# A minibinder against ribosomal protein bS16

The starting design is a 67-residue minibinder that lays two helices against its target, the small ribosomal subunit protein bS16 from Chitinophagaceae.

Target sequence: MPVKIRLQRHGSKKRPFYFIVVADARSPRDGKFIQKLGTYNPLTVPASVQLDRQKALDWLHKGAQPTDTVRRILSFKGVLYLKHLLRGVKLGLFDDAAAMEKFQVWHSEHEAQLKKRQEANARDRRPRRPMAPTGPKRSES

Starting design: DEPDEEIMEMAKERIREPAEMSKEIIRKASPEKRKKLIEYFKEEFYEDMKRMGFSEEFIKEIFKILE

Modelled complex:
């Protein structure tokens, strides 16, 4: 079954908001989907990502294919790393307890960094990078 | 430029920590297993970073963390 994990645009013309969805690859981008995994709001500072990590992981294990943009979101939320840790444990390459401890440290630091950015930007202003460098980020990545 | 570029920056900021965590897993492993673990993490990270559109230069930088 060709299943994708992709962003589905919602919100208004000037204030986009995205669902992170599992959908049949043949479905229209903004049409029906199988399951909603979360949301991405690019207008908050820092940008807000809400994701059900376990459901995303389950779909990845079933062979769902994330788009490049969703893959970056999954990386940012630690889902790809968790997948690698669990696979390594299953292959007998390292200990399950050690992998889970490392993931917990990662998750805790991630949440603390987001909170600090939210506090700093709330004192400052809304735009994250309104006049971001126009350089070709694609070539540097 | 907004959702793709911002999400790219977010992903680049957060990839070094998994690499450092993986290095610790490698360092705690027996010497017999270390080479296999390094190759395992390099392979897993390479596939992700390539699909996310990271440059080869950045990928090499991350690989140095694992070594």
């Amino acid at each position: 079954m060709p299943v994708k994990i992709r962003l589905q645009r919602h919100g208004s013309k000037k204030r986009p908001f995205y669902f992170i969805v599992v959908a049949d690859a043949r479905s229209p981008r903004d049409g029906k989907f199988i399951q909603k995994l979360g949301t991405y709001n690019p207008l908050t500072v820092p940008a807000s990502v809400q994701l059900d990590r376990q459901k995303a992981l389950d779909w990845l294990h079933k062979g769902a294919q994330p788009t490049d943009t969703v893959r970056r979101i999954l990386s940012f939320k630690g889902v790809l790393y968790l997948k690698h840790l669990l696979r390594g444990v299953k292959l007998g390459l390292f200990d399950d307890a050690a992998a889970m401890e490392k993931f917990q440290v990662w998750h805790s630091e991630h949440e603390a960094q987001l909170k600090k950015r939210q506090e700093a930007n709330a004192r400052d202003r809304r735009p994250r990078r309104p006049m971001a460098p126009t350089g070709p980020k694609r070539s540097e990545s | 430029d907004e959702p793709d570029e911002e999400i790219m920056e977010m992903a680049k900021e957060r990839i070094r920590e998994p690499a450092e965590m993986s290095k610790e897993i490698i360092r705690k492993a027996s010497p017999e297993k270390r080479k296999k673990l390094i190759e395992y993490f390099k392979e897993e990270f390479y596939e992700d970073m390539k699909r996310m559109g990271f440059s080869e230069e950045f990928i090499k930088e991350i690989f140095k963390i694992l070594e």

The first helix runs from target T69 and R72 past F76 to the aromatic rings of Y81 and W106. The second covers target L93 and F94, crosses H84 and ends near R71. All structures and outcomes described here are computed, and none is measured. Each variant is compared with its parent, the best design up to that point.

## The face around target Y81 and W106

Predicted affinity for the M21W variant goes down. In the first helix, binder M21 lies against target Y81, K102 and W106. Tryptophan keeps both aromatic neighbors but loses K102, which suggests that a flexible chain fits this space better than a broad, rigid ring.

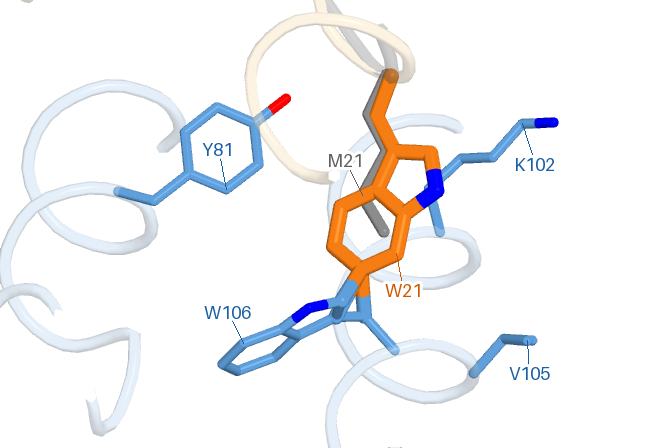
M21W beside target Y81, K102 and W106, with the old side chain in gray, the new one in orange and target residues in blue. Throughout, dashed lines are the polar contacts of just the one model drawn; a bond that most other predictions lack is treated as absent in the text.

The R14L variant is predicted to bind far less strongly than the parent. Binder R14 rests against target F76, W106 and H110 and hydrogen-bonds to H110. Leucine cannot make that bond, but the variant has no reliably modelled placement, so the contacts leave the cause open.

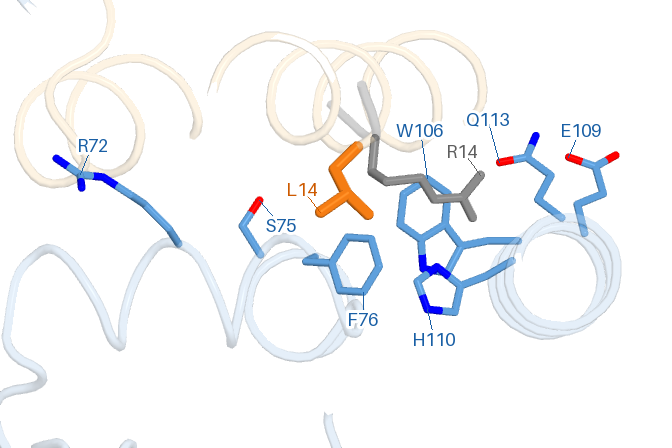
R14L, laid onto the parent's pose, near target F76, W106 and H110.

Swap in P18Q/L37I and the design ends up a stronger predicted binder. In the first helix, Q18 retains proline's contact and backbone hydrogen bond with target Y81, gives up W106 and adds a hydrogen bond to the backbone of S75. In the second, I37 meets target L93 and F94 as leucine did. Binder E6 also gains a bond to the backbone of target A47. The added bonds may help, as may removing a mid-helix proline, but the mutations are not tested separately. Both are carried forward.

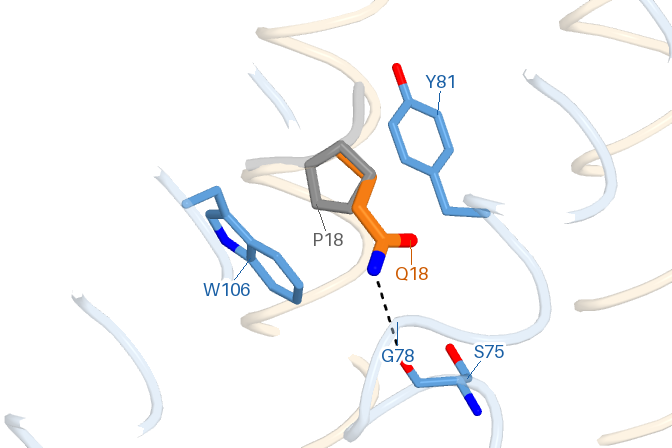
P18Q with target S75, Y81 and W106.

## The start of the first helix and the rings of the second

Within the binding region, I7L/Y40F has a roughly neutral influence on predicted binding. Binder I7 touches target R72, I73 and F76, whereas leucine touches I73 and the target's Y40. The binder's own Y40 hydrogen-bonds to the backbone of target H84 and G88. Phenylalanine loses these bonds yet stays against R87, G88, L91, L93 and F94, so the ring may matter more than its hydroxyl. The parent is retained.

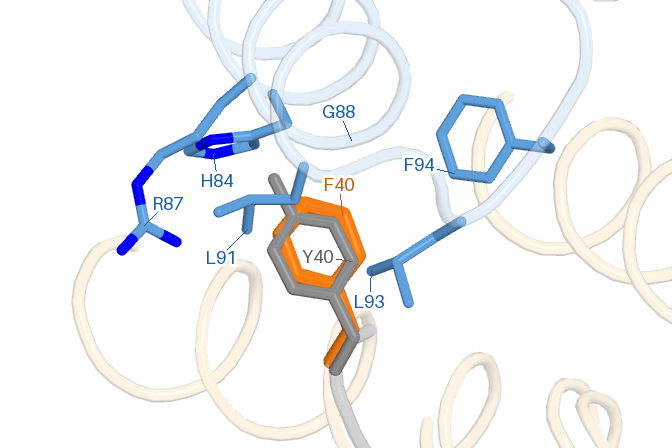
Binder Y40F among target H84, R87, G88, L91, L93 and F94.

In the predictions, E6Q/R14P appears to boost binding. Binder E6 bonds only to the backbone of target A47, while glutamine bonds to the backbone of P42, T44 and A47 and lies against P46 and A47. Its amide can donate hydrogen bonds to a loop's carbonyls, which a charged carboxylate cannot.

P14 keeps arginine's neighbors, target F76, W106 and H110, without the bond to H110. Loss of that bond therefore seems insufficient to explain the R14L result. Binder Q18 also loses its bond to target S75. Neither mutation can take sole credit, and both join the parent.

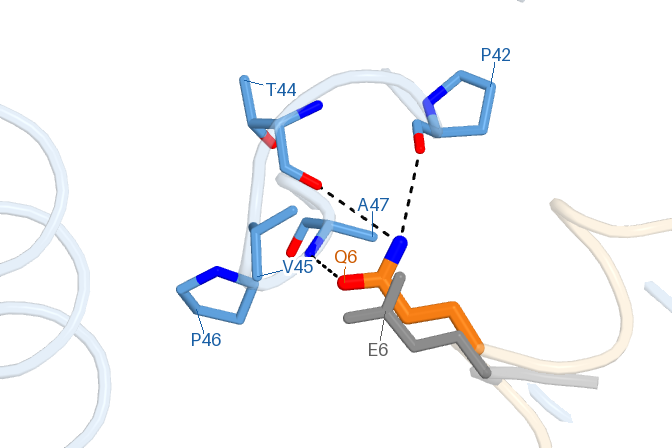
E6Q beside target P42, T44, P46 and A47.

Under Y40N/F45H, the modelled interface becomes far weaker. In the parent's second helix, Y40 spans the target surface from H84 to F94, and F45 meets target Y81. No trustworthy pose emerges for the variant. Smaller, more polar side chains plausibly cover this surface poorly, although either mutation could be responsible.

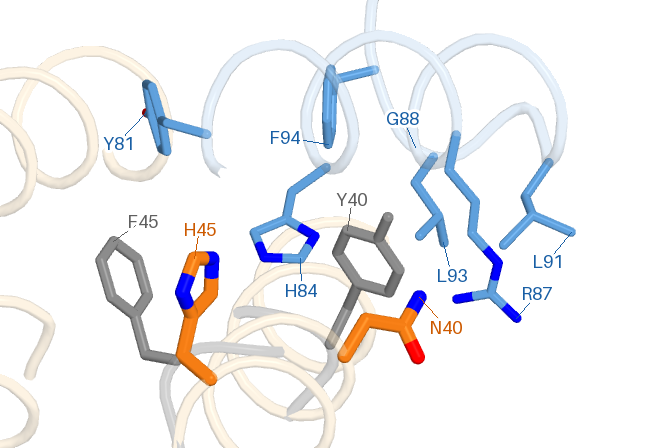
Y40N/F45H, laid onto the parent's pose, near target Y81, H84, L93 and F94.

Predicted affinity for the M8R variant stays about the same. Both methionine and arginine lie along target R72, and the new side chain brings a positive charge close to it. Continued contact through the long aliphatic stem may offset the repulsion. M8 stays.

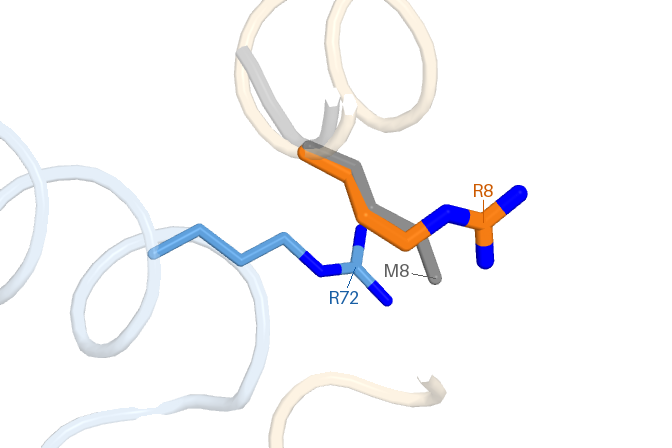
M8R next to target R72.

## Side chains along both helices

The E17L variant is expected to bind the target more strongly than the parent. Binder E17 touches and hydrogen-bonds to target W106. Leucine trades that bond for broader contact with W106, E109 and H110. Nearby, binder P14 gains a backbone hydrogen bond with W106, and M21 and I25 reach target V105 and K102, respectively, although Q6 loses some of its hold on the loop.

A nonpolar side chain probably suits the tryptophan ring, and it removes a negative charge from the vicinity of target E109. This mutation acts alone, so the predicted gain is its own, and it is carried forward.

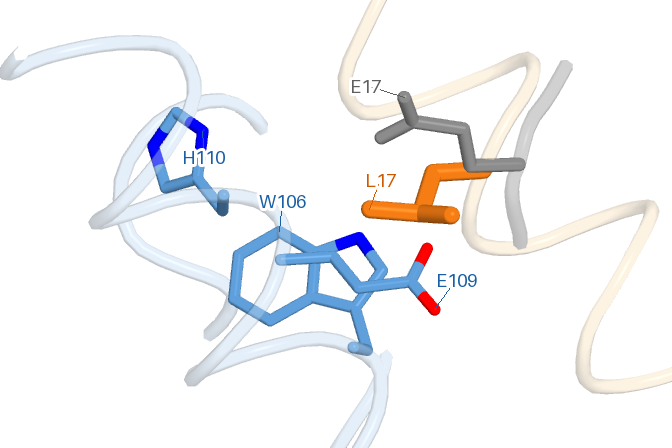
E17L against target W106, E109 and H110.

With I15M/E44N swapped in, the design is predicted to bind much like the parent. Binder position 15 only grazes target S75 with either side chain. In the second helix, N44 preserves glutamate's contact and hydrogen bond with target H84 but loses the salt bridge to R87. That bridge appears dispensable here, and neither mutation is kept.

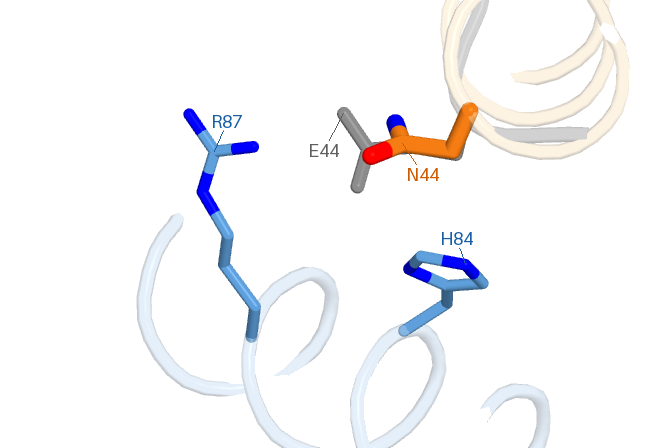
E44N with target H84 and R87.

Q6M/K36R has little net influence on computed binding. Methionine still touches target A47 but lacks glutamine's bonds to the backbone of P42 and A47. Binder R36 rests on target L93 just as lysine does. The loop bonds thus seem replaceable in this setting, a reason for caution in crediting them with the earlier gain. The parent stands.

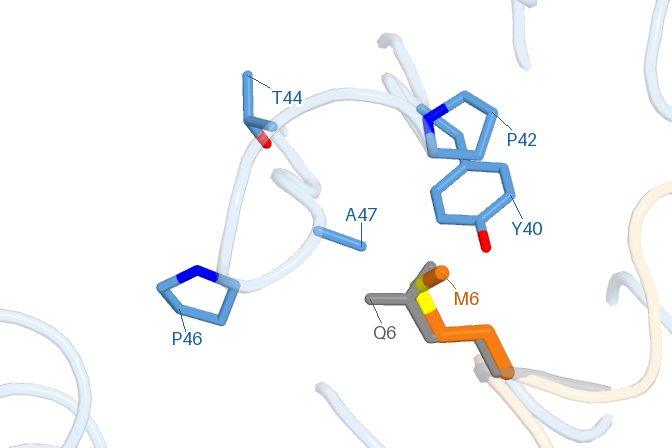
Q6M beside target P42, T44, P46 and A47.

## Around target R72 and F94

By the calculation, I7Y/M21V appears to compromise binding. Binder I7 fits among target Y40, R72, I73 and F76, but tyrosine leaves that cluster and touches A47 instead. Binder P3 and Q6 also lose contacts with target P42. At position 21, valine keeps target Y81, K102 and W106 but falls short of V105. One side chain may be too large and the other too short, though their effects cannot be separated.

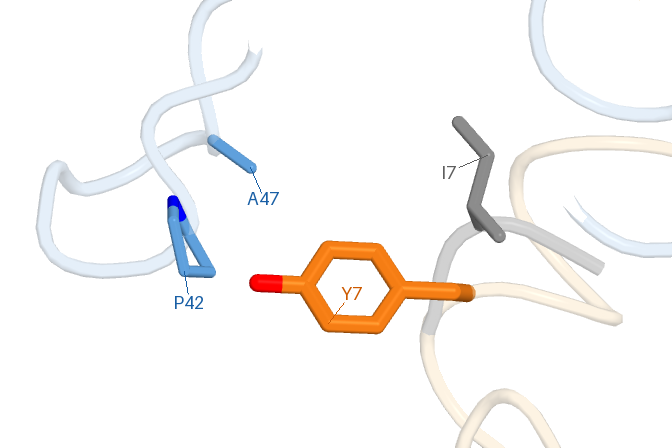
I7Y near target P42 and A47, with the old binder laid onto the new pose.

Under E24R/F41M, the predicted interface becomes much weaker. Binder E24, in the first helix, forms a salt bridge with target K102, whereas arginine loses it and merely brushes V105. Binder F41, in the second, sits against target L85 and F94, and methionine leaves both for H84. Contacts also fall away at binder P3 and Q6. The charge reversal and the vacated hydrophobic patch are both plausible causes.

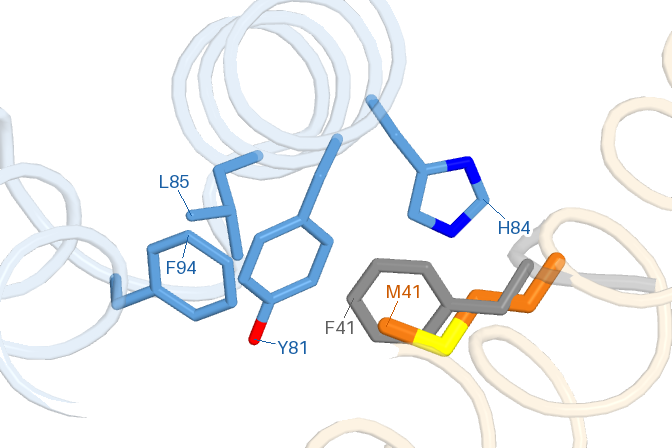
F41M among target Y81, H84, L85 and F94.

Predicted affinity for the D4E variant drops sharply. Near the start of the first helix, binder D4 touches target T69 and makes a backbone hydrogen bond with R72. Glutamate has only marginal contact with either, and binder Q6 loses its close fit against target A47. The charge is unchanged, so the extra methylene probably spoils a fit that depends on length.

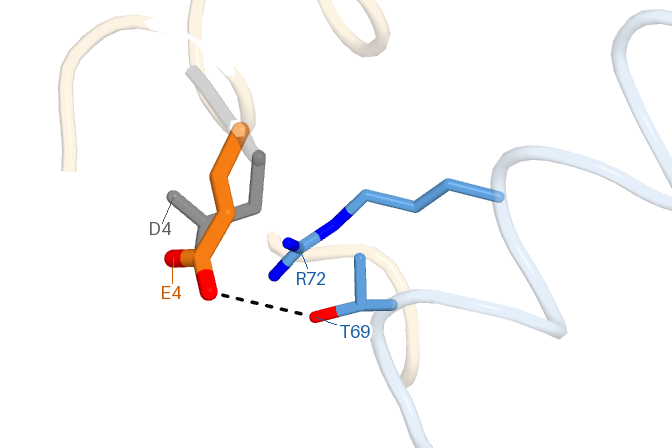
D4E with target T69 and R72.

## Around target R71 and Y81

The E13N/R51F variant is modelled as binding less strongly than the parent. Binder position 13 has no lasting target contact before or after. In the second helix, F51 removes arginine's like-charge pairing with target R71, keeps touching that residue and adds D68. This looks favorable locally, but binder M21 loses target Y81 and F45 loses H84. Those distant losses may outweigh the relief, though the contacts do not show how they arise.

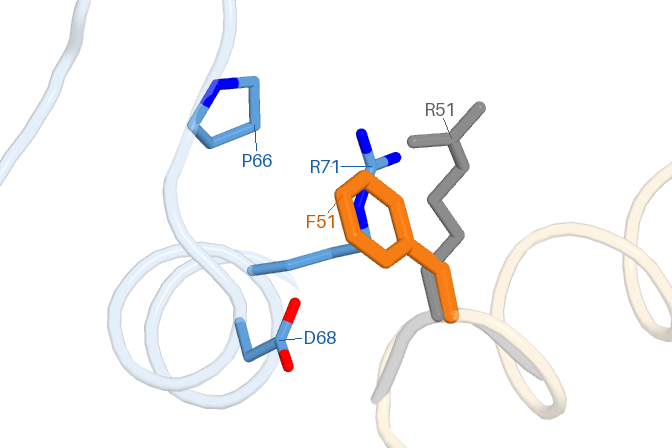
R51F near target D68 and R71.

Swap in E13R/Q18A and predicted binding ends up about level with the parent's. Binder R13 reaches target Q113 but places its charge near R117. A18 keeps both the contact and the backbone hydrogen bond with target Y81, suggesting that the glutamine amide is not essential. The parent is unchanged.

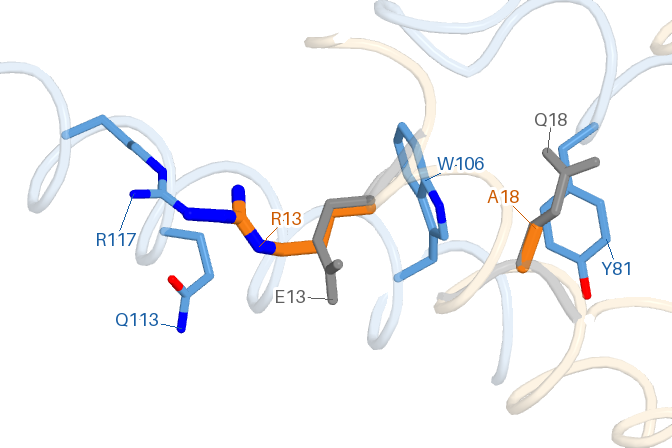
E13R/Q18A with target Y81, W106, Q113 and R117.

Q18M/F41P strongly disfavors binding in the predictions. The parent's Q18 meets target Y81 and its F41 meets L85 and F94, but the variant cannot be placed with confidence. Proline removes the ring and may distort the second helix. It is the likelier cause, since position 18 accepts quite different residues, although methionine is not tested alone.

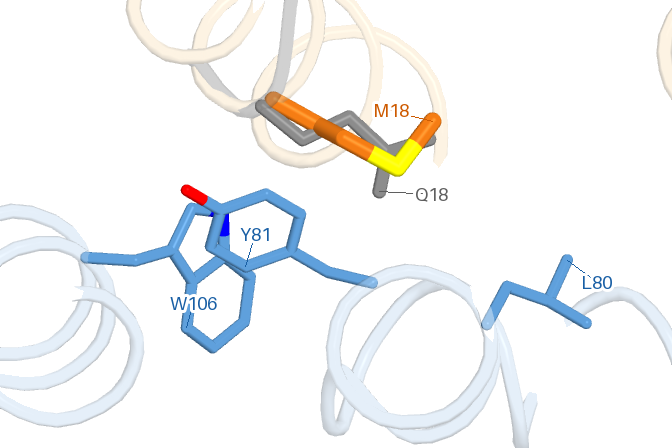
Q18M, laid onto the parent's pose, near target L80, Y81 and W106.

## What the target asks of a binder

The best design carries E6Q/R14P/E17L/P18Q/L37I. It is predicted to bind far better than the starting design, with a confidently modelled interface.

Final design: DEPDEQIMEMAKEPIRLQAEMSKEIIRKASPEKRKKIIEYFKEEFYEDMKRMGFSEEFIKEIFKILE

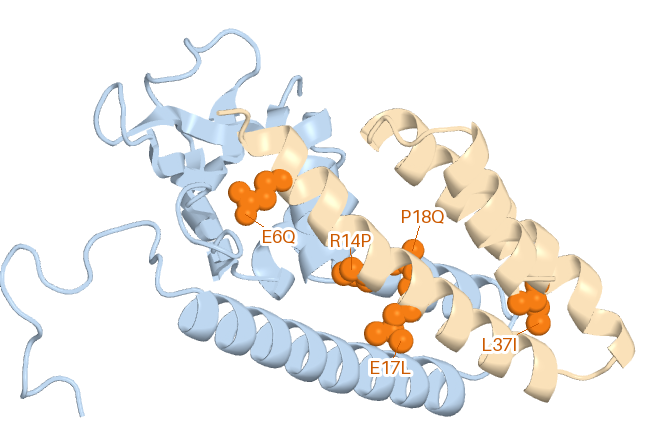
The final complex, with the target in pale blue, the binder in pale orange and side chains that differ from the start as orange spheres.

The predictions favor close, largely nonpolar coverage of target F76, Y81 and W106 by the first helix. Leucine at binder position 17 is the best-isolated improvement, supported by a flexible methionine at 21 and proline at 14. Toward the amino terminus, they favor a short aspartate at 4 and an aliphatic residue at 7.

In the second helix, the favored designs have aromatic rings at binder positions 40, 41 and 45 over target Y81, H84, L85, L93 and F94. They also keep binder E24 opposite target K102. The evidence for these four positions comes from paired mutations. Binder positions 6, 8, 15, 18, 36 and 44 appear more permissive.

The predictions argue against glutamate at binder position 4, leucine at 14 and tryptophan at 21. Less certainly, they disfavor a bulky ring at 7, a positive charge at 24 and replacing the second helix's aromatics with polar, flexible or helix-breaking residues.